# Reading a nanobody interface through its swaps: a DUF302 protein as target

The target was a DUF302 domain-containing protein from Capnocytophaga canimorsus: MRTFLLLFMSLLLPTTLFSQDTCTTSHSVVSSYDFDETLKRLKLTFEEKNLTLFAEIDHTAHAEKVSLPLTSATVLLVGNPKAGTPLMQQNVEIAIELPLKILVFKKEGTAQVYVHFKKLVPLAKQYFSSNDAQLHASLKQIENTMIRFIEQTVMEK

The starting binder was a nanobody of 117 residues: QLQLVESGGGLVQAGGSMRLSCAASGFKNVFVMGWHRQAPGKQRELVAKIDFFEEIYDDSVKGRFTISRDNTKNTVYLQMNSLKVEDTAVYYCAAEVLKGGKTVLYWGQGTQVTVSS

Predicted starting complex, target first:
Amino acid sequence: MRTFLLLFMSLLLPTTLFSQDTCTTSHSVVSSYDFDETLKRLKLTFEEKNLTLFAEIDHTAHAEKVSLPLTSATVLLVGNPKAGTPLMQQNVEIAIELPLKILVFKKEGTAQVYVHFKKLVPLAKQYFSSNDAQLHASLKQIENTMIRFIEQTVMEK
Amino acid sequence: QLQLVESGGGLVQAGGSMRLSCAASGFKNVFVMGWHRQAPGKQRELVAKIDFFEEIYDDSVKGRFTISRDNTKNTVYLQMNSLKVEDTAVYYCAAEVLKGGKTVLYWGQGTQVTVSS
């Protein structure tokens, strides 16, 4: 009985640690609004904050065209060339990660809507030296600003 | 090496206009730049700041002051219209940089703005 409880706790701990590692490389926000309203509010915020919506990818609609079910899931491709171009000038390969991708999805089997995206600083580590302190400071400032815009848009005060 | 140089201050009559400029040198990429002011006997306070996405103004200057930026020169501007005697202060250019997870402000030397009635 004691050994079985330790094995159960061990299995839960590794799963929790993996979730925490995913949370440190990505950010998720629970929306106070339904799926369509969340998308509408995000698009309005991006327009107000001089963020370009480059594309909207409706994965659910694409899945329906091939007769496969998928929970509501849309990716917004959002960026600002003033922020992104200096990064690509230093390493053009980061262009594969830009513009940023903001996923809005409804958790399967629930009414709960999430806004999910990868954090910019962990993402950029793949493309730049960790020794460039000024670059990383600017990346963190941009990351914090994007989190703030999204949270203020979809969370109730 | 890291320098912020203000220009454009001086004396102006109430209701008048003035434009401040600040050039940043020694910075590779400066995400946030702005203007603060310190009136006689008061603490330094934010006037306006700008990043790539938004402009933020103190309520006392909204509609009268406009912040703008030339990213190719790392230069920030403050257009001040409809000036009031209460706008009299030393105006400081600032750059906000994160170091070790904390916001560090780099300051210029300041330029005096005096609004006479």

Residues are numbered sequentially along each chain, without an antibody numbering scheme. All structures and effects on binding described here came from computational prediction, and none was measured in a laboratory.

The site was mostly helical, with hydrophobic side chains set among polar and charged ones. From the binder's CDR2 loop, F53 lay against target L51, N80, I142, T145 and F149, F52 rested on target A83, and E54 formed salt bridges with target K49 and R148. CDR1 ran along the target helix bearing Q134, S138, Q141 and I142, while CDR3 met the same helix at K140 and Q141.

Each mutant was made from the best design so far, called the working design, and compared with it. Swaps always refer to binder residues.

## F52M

Computationally, the binder carrying F52M bound less well than the starting design. Binder F52 had leaned on target A83 and shared a backbone hydrogen bond with target N80. With methionine, the nanobody could not be placed reliably on the target. A flexible chain, although hydrophobic, may have been a poor substitute for a flat, rigid ring.

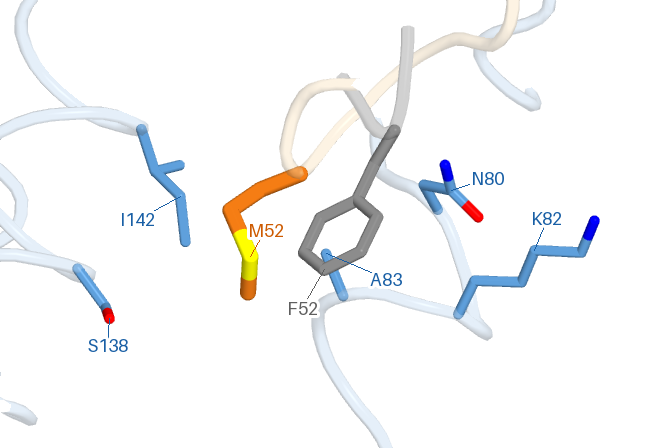
F52M near target N80, A83 and I142, with the old side chain in gray, the new one in orange and target residues in blue. In every panel, a dashed line is a polar contact in that particular model; the text follows the consensus of the predictions, so the two can differ.

## F31M and F53E

With F31M and F53E, the modelled complex appeared less stable than the starting one. Binder F31 had covered target Q141 and I142, and binder F53 had occupied the patch around target L51 and F149. No dependable binding geometry emerged for the mutant. Putting a carboxylate on that greasy patch was a plausible cost, though either lost ring could have mattered.

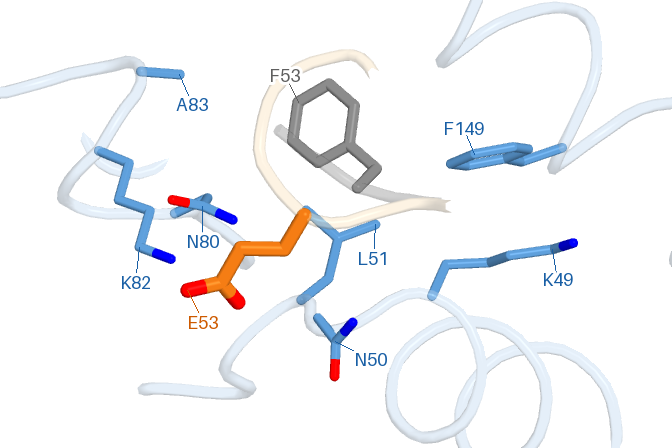
F53E, overlaid on the earlier design's pose, beside target K49, L51, N80 and F149.

## K28T and D51N

The mutant with K28T and D51N was predicted to bind less tightly than the starting design. Binder K28 had rested against target Q134, while binder D51 had only grazed target T145. The mutant's position was too uncertain for new contacts to be read. Each swap removed a charge, and threonine also shortened the reach of CDR1, but this pair alone could not separate their effects.

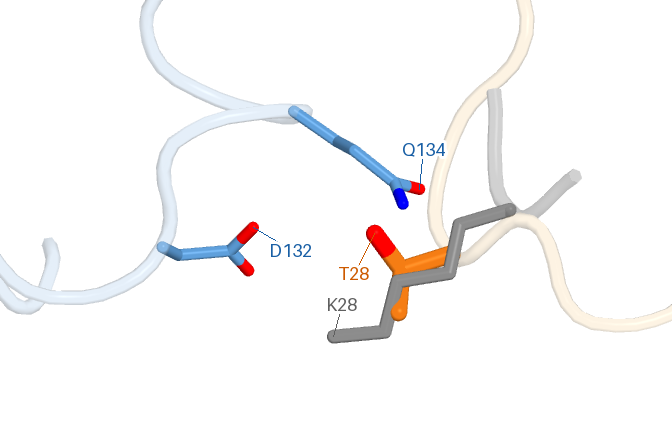
K28T with target D132 and Q134.

## G26S and F53S

G26S and F53S together were expected to make the binder less potent at binding, so the start remained the working design. Binder G26 had made only glancing contact with target Q134, whereas binder F53 had spread across the hydrophobic patch. The mutant had no well-defined placement. Serine was probably too small and polar to replace the ring, although losing glycine's flexibility may also have contributed.

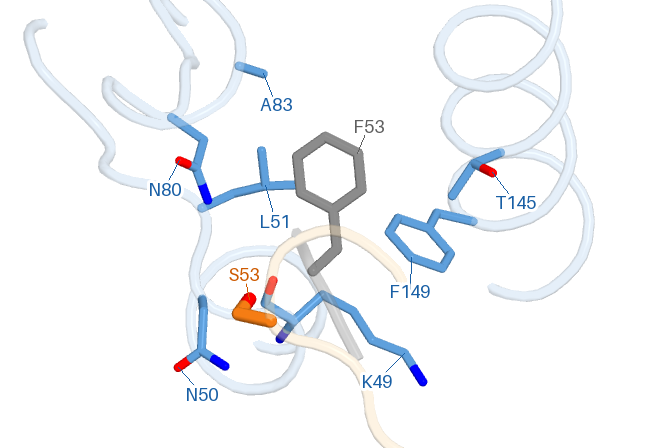
F53S, overlaid on the earlier design's pose, near target L51, N80, T145 and F149.

## N29R and D51N

In the computation, the binder carrying N29R and D51N bound better than the start, and it became the working design. Binder N29 had shared a backbone hydrogen bond with target S138. R29 had one with target Q134 instead and lay along target L135 and S138, suggesting that arginine's long carbon stem had reached useful surface. Binder N51 only brushed target T145 and R148. Since the swaps came together, neither could take sole credit.

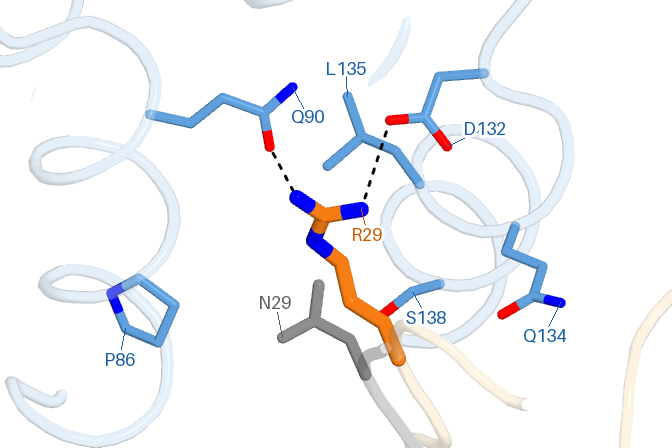
N29R among target Q134, L135 and S138.

## R29L and N51D

Carrying R29L and N51D, the predicted complex appeared more stable than the working design's, and both swaps were kept. Binder L29 nestled against target P86, L135 and S138, and the backbone hydrogen bond returned to S138. Next door, binder K28 gained contact with target Q90 and a salt bridge to target D132. Binder D51 stayed at the fringe, near target T145.

With position 51 restored, this design differed from the start only by N29L. Leucine was therefore favored over the original asparagine, probably because it suited the nonpolar surfaces of the target's proline and leucine.

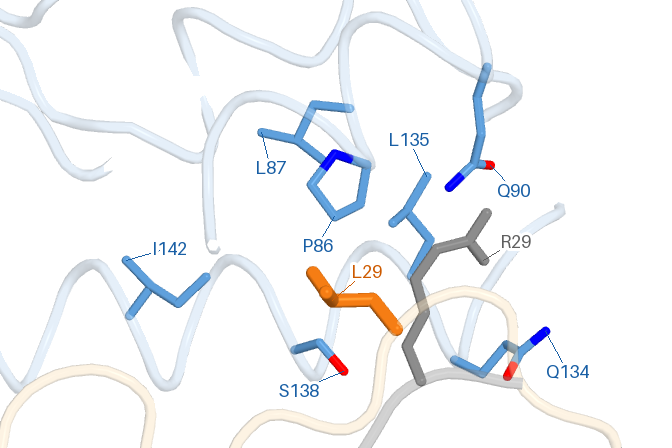
R29L beside target P86, L135 and S138.

## G26T and L98W

The G26T and L98W mutant was predicted to bind far less tightly than the working design. Binder T26 added a hydrogen bond to target Q134, and binder W98 covered target K140 and Q141 as leucine had. Among other shifts, binder F27 lost target Q134, and binder K28 traded target Q90 for Q134. A disturbed CDR1 or tryptophan's bulk may have outweighed the new hydrogen bonding.

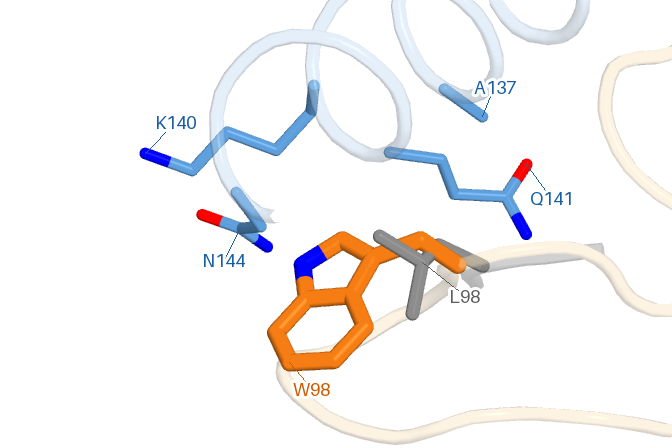
L98W with target A137, K140, Q141 and N144.

## D51N

D51N alone was expected to make the binder more potent at binding, and it joined L29 in the working design. Before and after, binder residue 51 only skimmed target T145, but binder F53 now also reached target A83. Removing a charge at the interface edge may have helped CDR2 settle, although the direct contacts explained little. The result also suggested that K28T had been the liability when paired with this swap earlier.

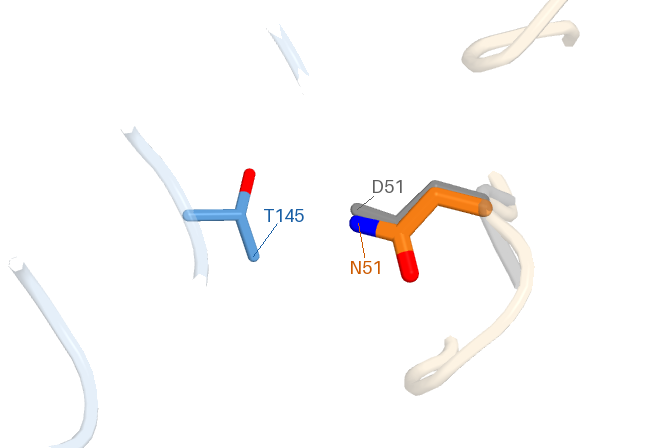
D51N next to target T145.

## G26I and F52Y

Computationally, the binder with G26I and F52Y bound far worse than the working design. Binder I26 found no lasting partner. Binder Y52 kept the backbone hydrogen bond to target N80 and the contact with A83, but exchanged target I142 for K82. Binder L29 also lost target L135. The added hydroxyl may have drawn the ring off hydrophobic surface, or isoleucine may have strained CDR1.

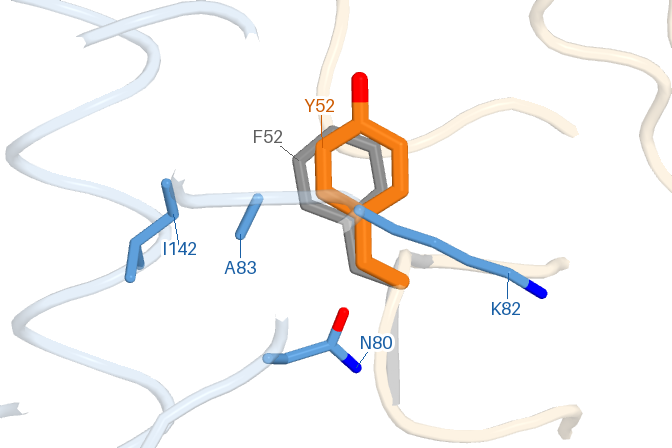
F52Y among target N80, K82, A83 and I142.

## V32L and V97D

With V32L and V97D, the modelled complex looked far less stable than the working design's. Both valines had lightly touched target Q141. Binder L32 had no consistent contact, and binder D97 merely skirted target Q134, A137 and Q141. CDR1 gained some contacts, while binder F53 lost target A83. The valines may have supported the loops' shapes in a way that a larger or charged residue could not.

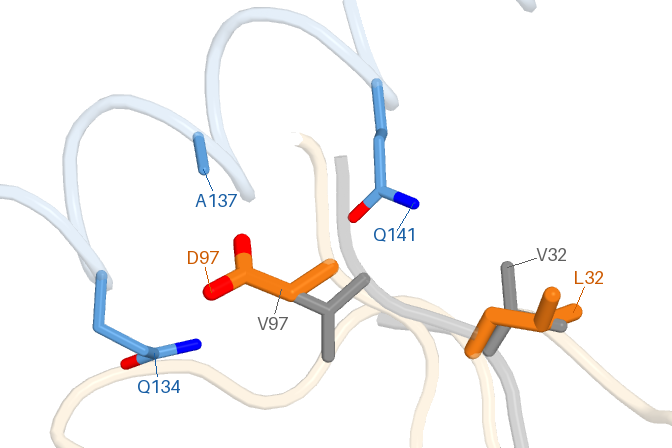
V97D and V32L near target Q134, A137 and Q141.

## V30I and G101D

The mutant with V30I and G101D was predicted to bind about as well as the working design, which stayed unchanged. Binder residue 30 grazed target S138 as either valine or isoleucine, and binder residue 101 made no steady contact in either form. Both positions seemed peripheral enough to accept these swaps.

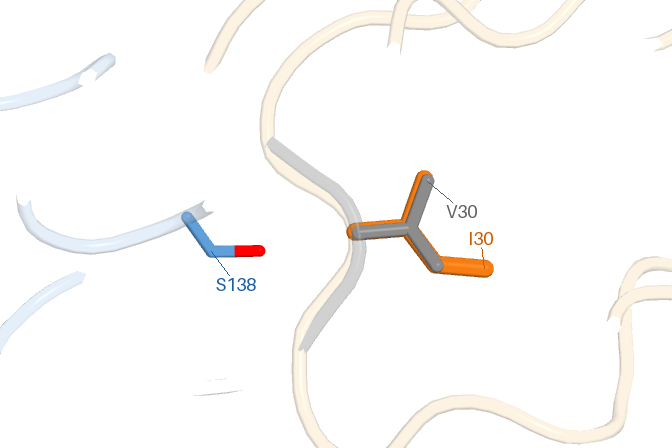
V30I beside target S138.

## L98V

L98V was expected to leave the binder far less potent at binding than the working design. Binder L98 had lain across target K140 and Q141, whereas valine reached only Q141. Lysine and glutamine have polar tips but carbon-rich stems, and the shorter valine probably could not cover both.

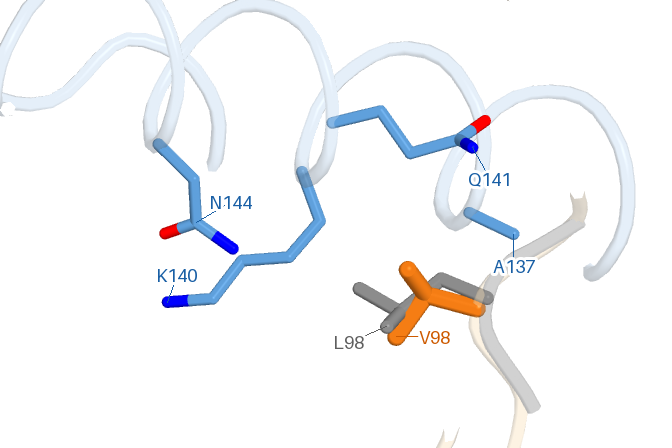
L98V facing target K140 and Q141.

## F52L

In the computation, the F52L binder bound much more poorly than the working design. Leucine preserved the backbone hydrogen bond to target N80 and the contact with A83 but lost target I142, and binder K28 slipped away from target Q90. Taken with the methionine result, this suggested that position 52 needed phenylalanine's shape as well as its hydrophobicity.

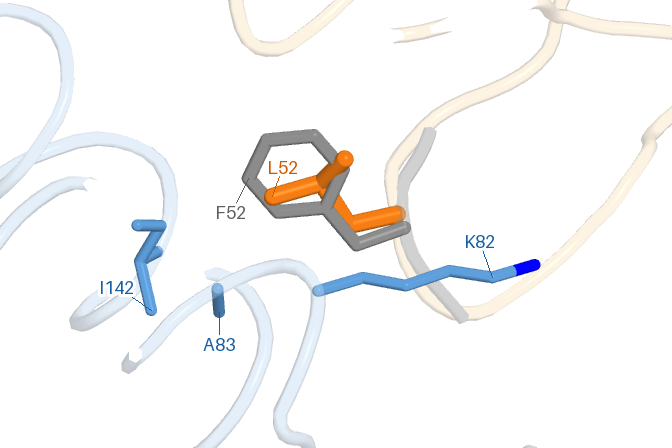
F52L with target K82, A83 and I142.

## F52I and F53V

Carrying F52I and F53V, the predicted complex appeared far less stable than the working design's. Between them, the two rings had spanned target K49, L51, N80, A83, I142, T145 and F149. Without them, no trustworthy arrangement of the complex emerged. The smaller, beta-branched side chains probably could not fill the same space.

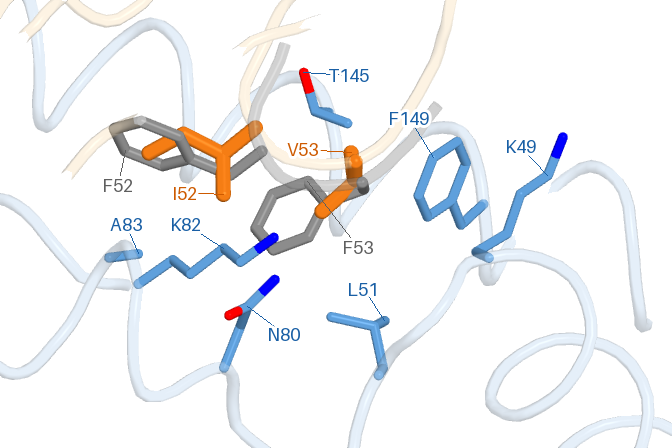
F53V and F52I near target L51, N80, A83 and F149.

## F27D and F31V

The F27D and F31V mutant was predicted to hold the target far less tightly than the working design. Binder D27 gave up the ring's contact with target Q134. Binder V31 kept target Q141 and I142 but touched S138 in place of T145. Binder K28 also lost target Q90, and binder F53 lost target A83, so removing the CDR1 rings may have shifted the wider interface.

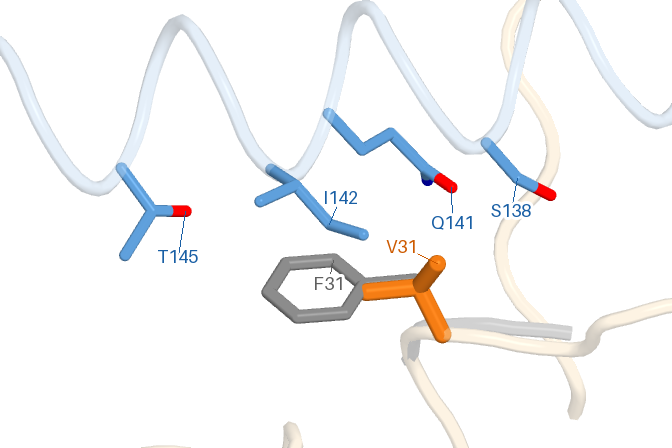
F31V against target S138, Q141, I142 and T145.

## F31I and F53Y

F31I and F53Y were expected to lower binding potency relative to the working design. Like valine, binder I31 met target S138 and lost T145. Binder Y53 stayed on target L51, N80, T145 and F149 but lost K49, A83 and I142, and binder K28 no longer pressed against target D132. Both swaps kept some of the original chemistry, yet apparently fitted less well as a pair.

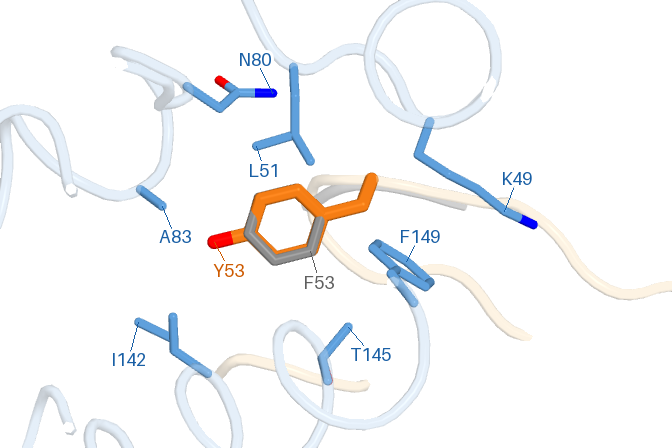
F53Y among target K49, L51, A83, I142 and F149.

## V32I and K99P

Computationally, the binder carrying V32I and K99P bound far worse than the working design. Binder I32 still just brushed target Q141. Binder K99 had lacked a steady partner, and proline made only faint contact with target A137, while binder F53 lost target A83. These small changes did not explain so large a drop. Proline may have constrained CDR3, or isoleucine may have crowded its neighbors.

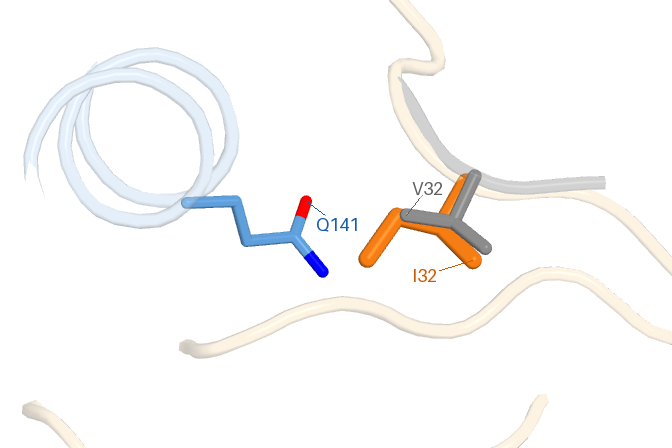
V32I next to target Q141.

## The resulting design and what the target wants

The best design overall came from the single D51N mutant. It differed from the start by N29L and D51N and was predicted to bind far better, with a confidently modelled interface.

Its sequence was: QLQLVESGGGLVQAGGSMRLSCAASGFKLVFVMGWHRQAPGKQRELVAKINFFEEIYDDSVKGRFTISRDNTKNTVYLQMNSLKVEDTAVYYCAAEVLKGGKTVLYWGQGTQVTVSS

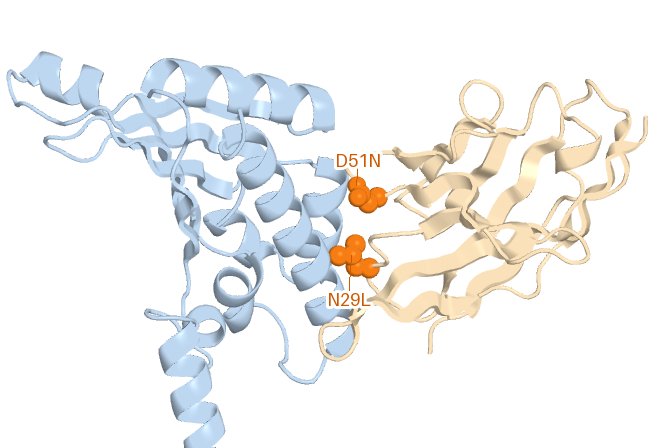
The whole final complex, with the target in pale blue, the binder in pale orange and the side chains changed by N29L and D51N as orange spheres.

The predictions favored an aromatic center of binder F31, F52 and F53, gathered around target I142 and extending to target A83, L51 and F149. The evidence was clearest at binder position 52, where methionine and leucine each fared worse alone; positions 31 and 53 were changed only in paired swaps. Beside this center, the predictions favored leucine at binder position 29 against target P86 and L135, leucine at binder position 98 across target K140 and Q141, and neutral asparagine over aspartate at binder position 51.

Polar contacts framed the modelled interface. Binder K28 paired with target D132, binder E54 paired with target K49 and R148, and binder E96 shared a backbone hydrogen bond with target Q141, although neither glutamate was varied.

The predictions argued against shrinking the binder's rings, adding polar groups to them or shortening its L98. Paired swaps involving binder G26, F27, V32, V97 or K99 also fared poorly, so even positions with little target contact called for care. Overall, they favored a binder with phenylalanines in the middle, leucines on the flanks and complementary charges at the rim.